Target, a PD(D/E)XK endonuclease domain-containing protein: MSIAYKNFWSLNIDEAIVTGILRKYLPRDLSIFMPMSAQMKDIDLLLANTKSKKVITIQVKGSRAYEPRRIELSRYRNGSAGWFFLKRTTITKCKADYFIFLIYVLEEYAKVGRRTIAPHILTVPAMEFKKQCQKHKKAMKGDRYNFLFWIDPLTKSAFDIYVKDKAFELSKYLDQRGISELRKRL

Starting design, a 66-residue minibinder: SSDDAGLSPDERIKRAVKAIQKALEELEKLMKEMGGRDKAEIERRARAIARRHGVNVLYLYMSGAN

Folding the sequences together gives this model.
């Protein structure tokens, strides 16, 4: 692919990575589709049970680039974060059944002396995510919410560090857990 | 019109979901007819069916094909 297609390619890269993660954790009874045209602008992926014909719609959000700060690593010990700066209307007017948040976690392997980047997802019912934002009275900057979802891959925990005491808890939506709960609706 | 100008966003999504459900019915018939033989041709036809309904296949699981 050319550099001229970088912007077009990066519009599809998050869906491709999410698809790979979904394939890793999906049972062998689900298929994955994506819309070809703008007629489904608010939907990035569709999961379908080929036998039941049930369909779940997904909006994918890729994290902004974020490098953990020293104080965050000291406080949270393991993992790193995904940064999402989303319009309130993206959440309140979401027409998809689920958000999938794609987060790249910087992992340090002491044995190898290397940092690696591992992709993780939070698979959250869109209605539940809206309720969580209201419940925790998420502050806005202008018309947007600012999320910094910390993922600890050792403890398999996820939470918004901008909400005190880890109260905006997302661990049950992490990777296989979130996908397993989604599958129950198919 | 083909651009769905008279439909709300909710109606547009419902139409798209119905289109996928119809595509799945066609895929199920394809699987019954070809059942586990010539996997490459099944995948090619399945992609064509999905595209006709406005979607691309990223991963297809079809019981009885394997």
């Amino acid at each position: 692919m050319s550099i001229a297609y970088k912007n077009f390619w990066s519009l599809n890269i998050d869906e491709a990575i999410v698809t790979g993660i979904l394939r890793k954790y999906l049972p062998r009874d689900l298929s994955i589709f994506m819309p070809m045209s703008a007629q489904m602008k608010d939907i990035d992926l569709l999961l379908a049970n080929t036998k039941s014909k049930k369909v779940i719609t997904i909006q994918v959000k890729g994290s902004r680039a974020y490098e953990p700060r020293r104080i965050e690593l000291s406080r949270y010990r393991n993992g790193s974060a995904g940064w999402f700066f989303l319009k309130r209307t993206t959440i309140t007017k979401c027409k998809a059944d689920y958000f999938i948040f794609l987060i790249y976690v910087l992992e340090e392997y002491a044995k190898v002396g290397r940092r690696t980047i591992a992709p993780h997802i939070l698979t959250v019912p869109a209605m539940e995510f809206k309720k969580q934002c209201q419940k925790h009275k998420k502050a806005m900057k202008g018309d947007r919410y600012n999320f910094l979802f910390w993922i600890d891959p050792l403890t398999k925990s996820a939470f918004d560090i901008y909400v005190k005491d880890k109260a905006f808890e997302l661990s049950k939506y992490l990777d296989q857990r979130g996908i397993s709960e989604l599958r129950k609706r198919l | 019109s083909s651009d769905d100008a008279g439909l709300s966003p909710d109606e547009r999504i419902k139409r798209a979901v119905k289109a996928i459900q119809k595509a799945l019915e066609e895929l199920e018939k394809l699987m019954k007819e070809m059942g586990g033989r010539d996997k490459a041709e099944i995948e090619r036809r399945a992609r064509a069916i999905a595209r006709r309904h406005g979607v691309n296949v990223l991963y297809l699981y079809m019981s009885g094909a394997n």

The site centres on a target strand running through I32, F33 and M34, which pairs backbone to backbone with the binder's strand. The binder's first helix lies across the target's hydrophobic M40, I43, L46 and V55 and forms salt bridges with its K53 and K95. All structures and outcomes here are computed predictions, and none comes from an assay. Each trial makes a replacement in the baseline, the best design so far.

## Trial 1: Y61D

Could you say whether Y61D is a favourable change for binding the target?

Result: Yes, it is predicted to be favourable, and it joins the baseline. In the loop after the binder's strand, tyrosine rests against target R28 and D29. Aspartate keeps the R28 contact and the backbone hydrogen bonds to target S31 and T50, while binder G64 gains a backbone hydrogen bond to D29. A better-seated loop may outweigh the like charge now close to D29.

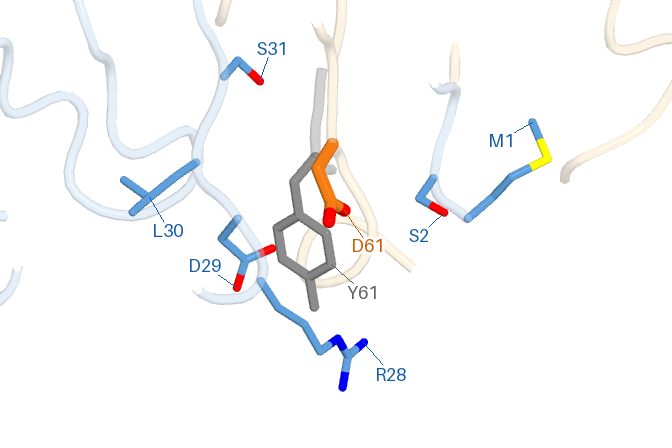
Y61D with target M1, S2, R28, D29, L30 and S31; close-ups show the old side chain in gray, the new one in orange and target residues in blue. Each close-up shows one of several predicted models, with close polar atoms joined by dashes; a bond that most other predictions lack is treated as absent in the text.

## Trial 2: E28L

Would the E28L variant be a stronger or a weaker candidate for binding the target?

Result: Weaker, the prediction suggests, so E28 stays. This first-helix glutamate forms a salt bridge with target K53. Leucine carries no charge and finds no lasting contact with the target, so the lost pairing is the likely cost.

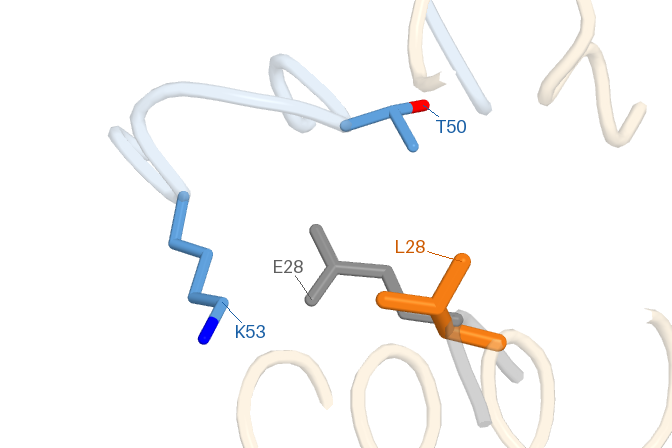
E28L beside target T50 and K53.

## Trial 3: G54L

Would G54L hurt how this binder sticks to the target?

Result: Yes, it is predicted to hurt badly, and G54 is kept. In the loop leading into the binder's strand, glycine makes a backbone hydrogen bond with target M36. With leucine, the binder cannot be placed reliably. The turn may need backbone angles that glycine adopts easily and leucine does not.

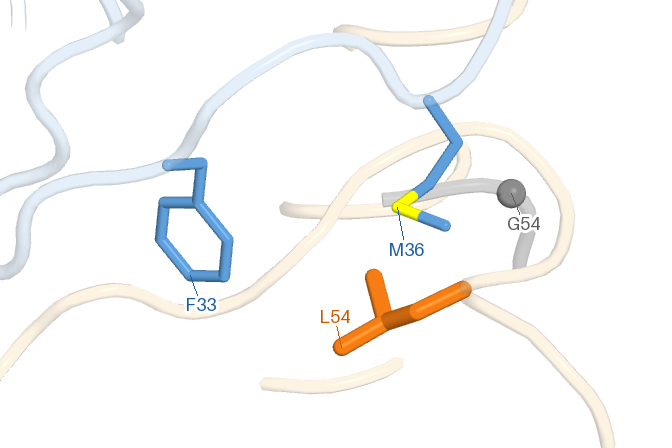
G54L with target F33 and M36.

## Trial 4: L60P

Is L60P a favourable change for binding?

Result: No, it is computed to be highly unfavourable, and the baseline stands. L60, in the binder's strand, touches target I3 and shares a backbone hydrogen bond with it. The proline variant has no dependable modelled arrangement. Proline lacks an amide hydrogen and restricts the backbone, so it probably disrupts the strand.

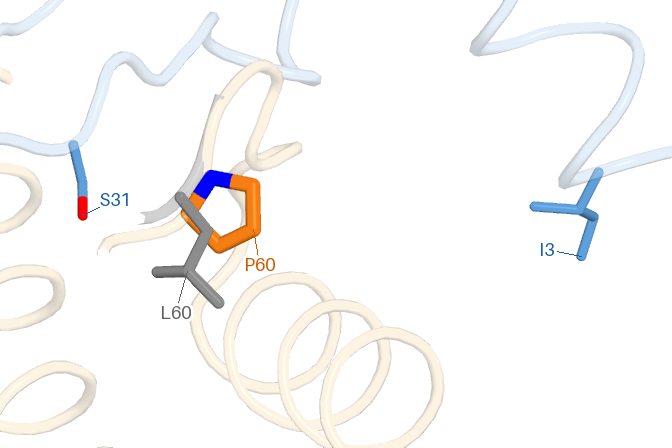
L60P near target I3 and S31.

## Trial 5: L58F

Would L58F make a stronger or a weaker candidate?

Result: Weaker, as modelled, so L58 remains. From the binder's strand, leucine nestles among target L11, T19, I32, F33 and M34. Phenylalanine keeps the backbone bond to I32 but loses L11 and F33. Elsewhere, binder M31 leaves target M1 and binder D61 meets target D29. The rigid ring seems a poorer fit for this hollow.

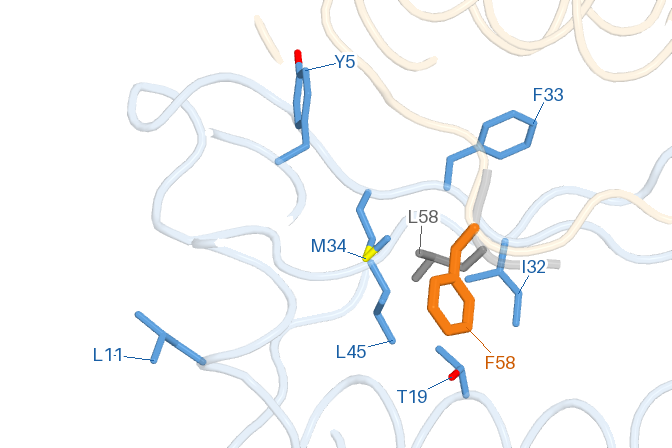
L58F among target Y5, L11, T19, I32, F33, M34 and L45.

## Trial 6: L24E

Would L24E hurt the binder's hold on the target?

Result: Yes, a large loss is predicted, and the replacement is dropped. L24, on the first helix, lies against target F33, T50 and K53. With glutamate, the binder's position becomes uncertain, plausibly because a charge is costly to bury beside an aromatic ring.

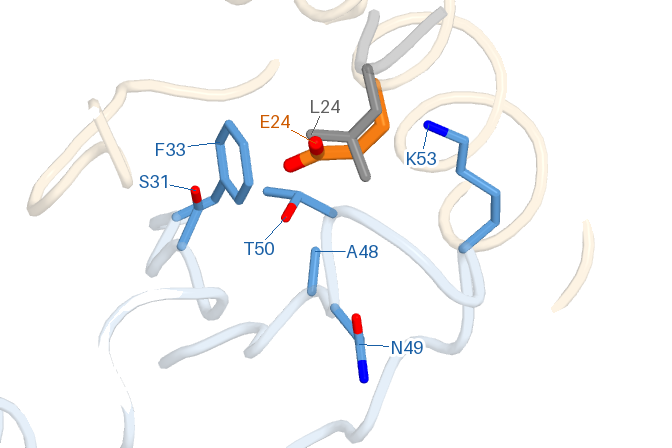
L24E with target S31, F33, A48, N49, T50 and K53.

## Trial 7: V57L

Could you say whether V57L favours binding?

Result: Yes, it is predicted to, and it is carried forward. Both side chains reach from the binder's strand to target F33, but with leucine the binder shifts. Its A50, N56 and Y59 gain contacts with target F33, M34 and L30 respectively, while its M31, K39 and I42 leave target M1. The longer side chain may seat the binder better along the target strand.

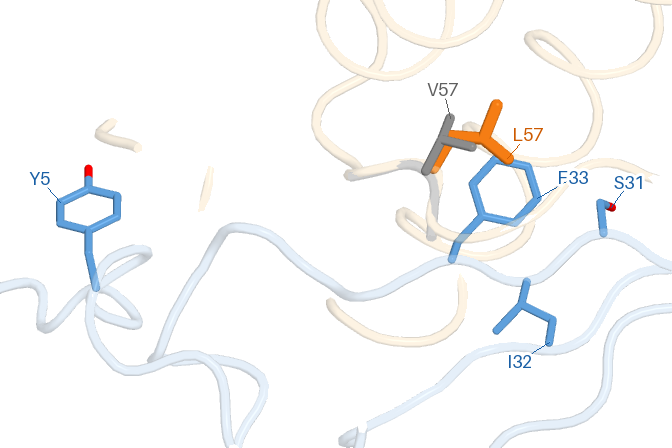
V57L alongside target Y5, S31, I32 and F33.

## Trial 8: L58M

Would the L58M variant be a stronger or a weaker candidate?

Result: Neither; it is modelled as about equivalent, so L58 stays. Methionine preserves leucine's contacts with target I32, F33 and M34, including the backbone bond. Binder L24 gains target A48 and binder G54 bonds to target M36, while binder N56 stops packing against target M34. A flexible hydrophobic chain apparently adapts where phenylalanine's ring struggles.

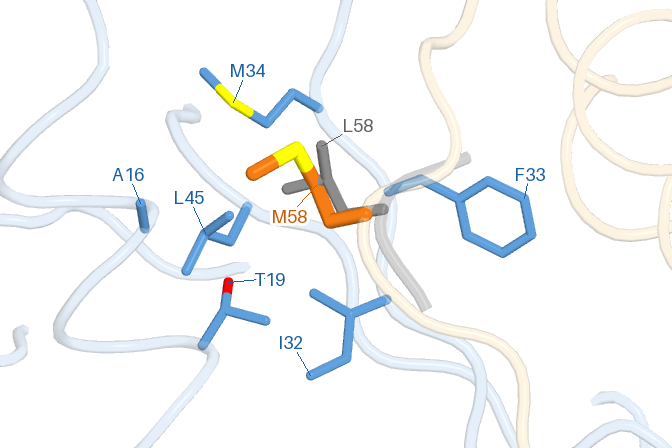
L58M among target A16, T19, I32, F33, M34 and L45.

## Trial 9: Y59M

Would Y59M hurt how the binder sticks?

Result: Yes, it is expected to hurt greatly, and Y59 is retained. This strand tyrosine lies against target R23, L30 and I32. Methionine trades L30 for target T19 and keeps the backbone bond to I32, while binder D61 adds a backbone hydrogen bond to target S31. These modest changes do not explain so large a drop, though the ring's broad surface may matter.

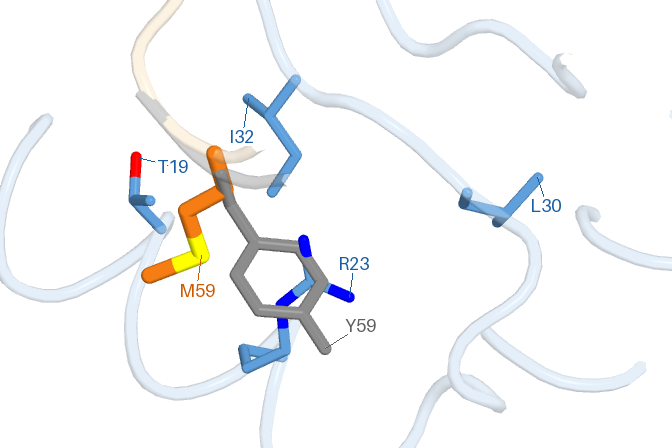
Y59M with target T19, R23, L30 and I32.

## Trial 10: D10E

Is D10E a favourable change for binding the target?

Result: It is predicted to be neutral, neither favourable nor harmful, and the baseline keeps D10. Either acid at this first-helix position touches target K95 and forms a salt bridge with it, suggesting that charge matters more than length. Packing between binder R12 and target Q39, and between binder N56 and target M34, is lost at no evident cost.

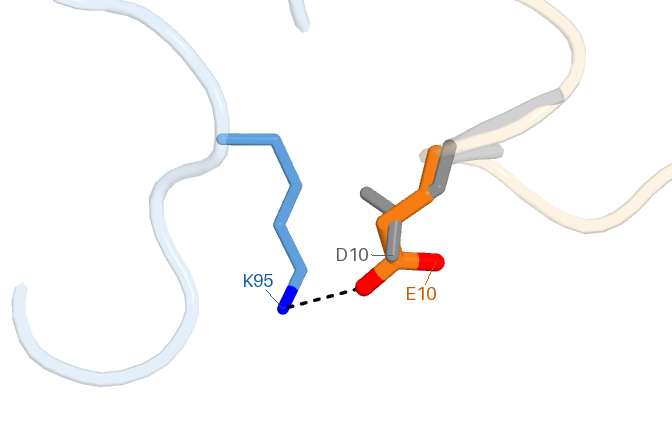
D10E next to target K95.

## Trial 11: Q21M

Would Q21M give a stronger or a weaker candidate?

Result: Much weaker, by the computation, so Q21 stays. From the first helix, glutamine leans on target K53 and hydrogen bonds to its backbone. Methionine only grazes that residue. It is similar in length but lacks the amide, which probably anchors this part of the helix.

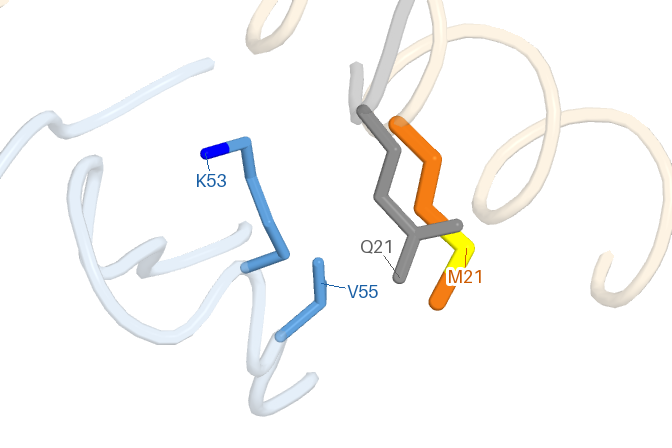
Q21M near target K53 and V55.

## Trial 12: R51L

Would R51L hurt binding to the target?

Result: No, no real effect is predicted, and the baseline is unchanged. Arginine, on the binder's second helix, only brushes target M36, whereas leucine settles against it. Binder N56 loses its own contact with M36, and binder I13 gains target M40. The gains and the loss may simply cancel.

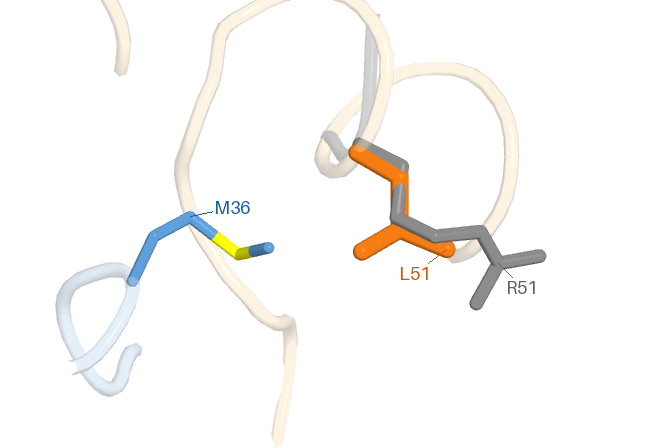
R51L beside target M36.

## Trial 13: D61P

Could you say whether D61P is a favourable change?

Result: No, it is predicted to be unfavourable, so D61 remains. In the current baseline, this loop aspartate touches target R28, D29 and L30 and hydrogen bonds to the backbones of the latter two. Proline extends the packing to target S31 and T50 but makes neither bond, and binder Y59 loses target L30. Wider contact seems unable to repay the missing hydrogen bonds.

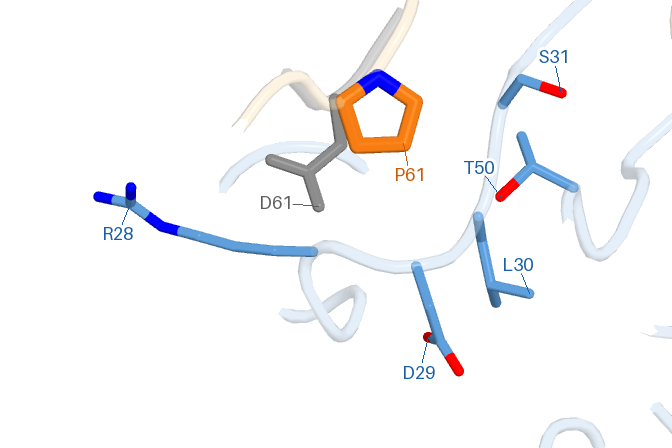
D61P with target R28, D29, L30, S31 and T50.

## Trial 14: D61N

Would the D61N variant be a stronger or a weaker candidate?

Result: Neither; its predicted binding is about the same, and D61 is kept. Asparagine retains the backbone bond with target L30 and bonds to the backbone of target P27 in place of D29. Binder L58 gains target T19, while binder Y59 loses target L30. Relief from the like charge near D29 may be offset by the loss of aspartate's packing.

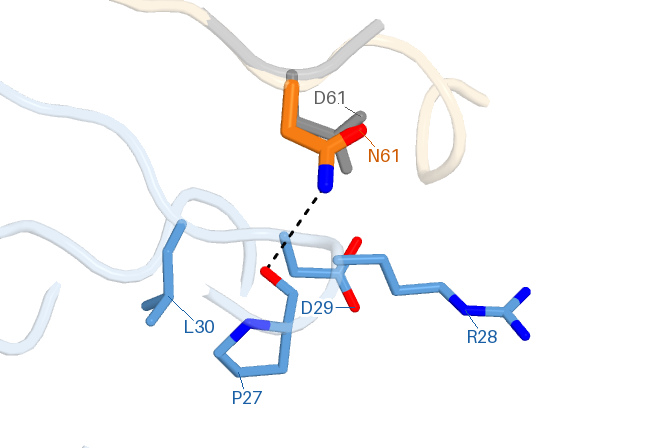
D61N near target P27, R28, D29 and L30.

## Trial 15: L24E

Would L24E hurt binding now that the baseline carries V57L?

Result: Yes, it is again predicted to hurt severely, and L24 stays. This time glutamate has a defined place, keeping leucine's contacts with target F33, T50 and K53, adding A48 and hydrogen bonding to S31. The contacts alone do not account for the loss. As before, the likely cost is stripping water from a charged group.

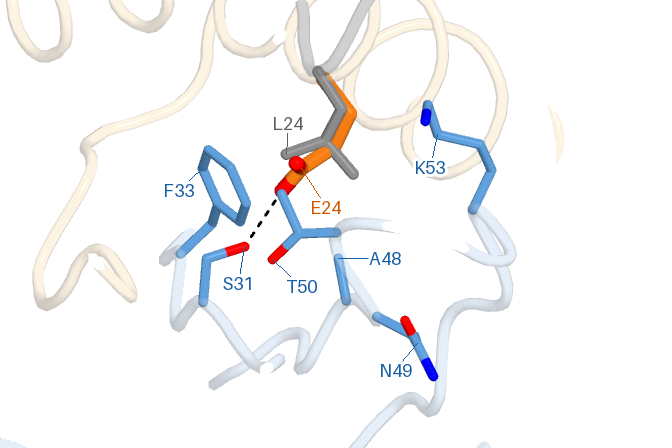
L24E among target S31, F33, A48, N49, T50 and K53.

## Trial 16: I20L

Is I20L a favourable change for binding the target?

Result: Yes, it is computed to be favourable, and it enters the baseline. Both isomers reach from the first helix to target F33, L46 and V55. With leucine, binder L24, L27 and R51 gain contacts with target A48, F33 and M36 respectively, although binder D61 loses target R28. Moving the side chain's branch farther from the backbone may let the helices settle more snugly.

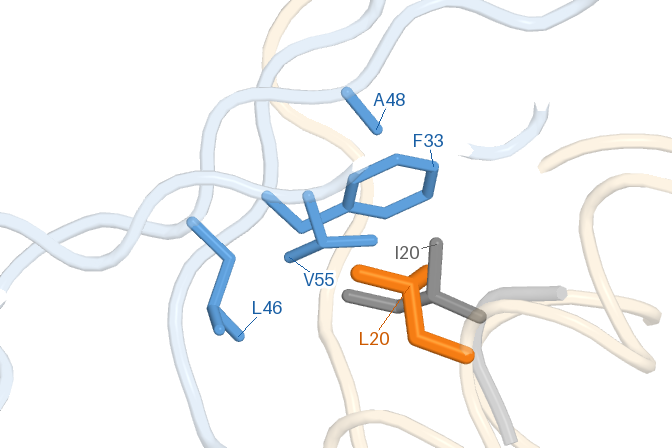
I20L with target F33, L46, A48 and V55.

## The best design

Which design ranks highest overall? It is Y61D/V57L/I20L, which is predicted to bind far better than the start and has a confidently modelled interface.

Its sequence: SSDDAGLSPDERIKRAVKALQKALEELEKLMKEMGGRDKAEIERRARAIARRHGVNLLYLDMSGAN

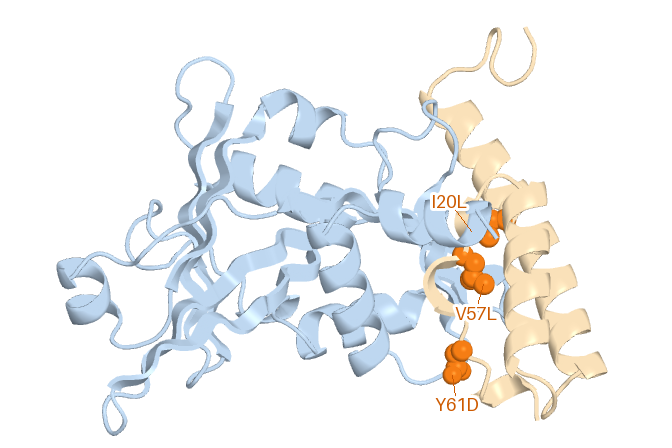
The whole final complex, with the target in pale blue, the binder in pale orange and the side chains that differ from the start as orange spheres.

## What does this target want from a binder?

The predictions favour a binder strand paired with target I32 and M34, and aliphatic side chains gathered around target F33. Leucine suits binder positions 20, 24, 57 and 58, outranking the beta-branched residues tried at 20 and 57, with methionine an equal alternative at 58. Glycine is preferred at binder position 54, tyrosine at 59 and leucine at 60.

Around this core, they favour polar partners for the target's lysines: binder Q21 and E28 for target K53, and either acid at binder position 10 for target K95. Binder position 61 does best with a small hydrogen-bonding residue, aspartate or asparagine, while 51 accepts arginine or leucine.

The changes to avoid in the binder, as modelled, are glutamate at 24, proline at 60 or 61, leucine at 54, phenylalanine at 58, methionine at 59, and hydrophobic replacements that remove the polar links at 21 and 28.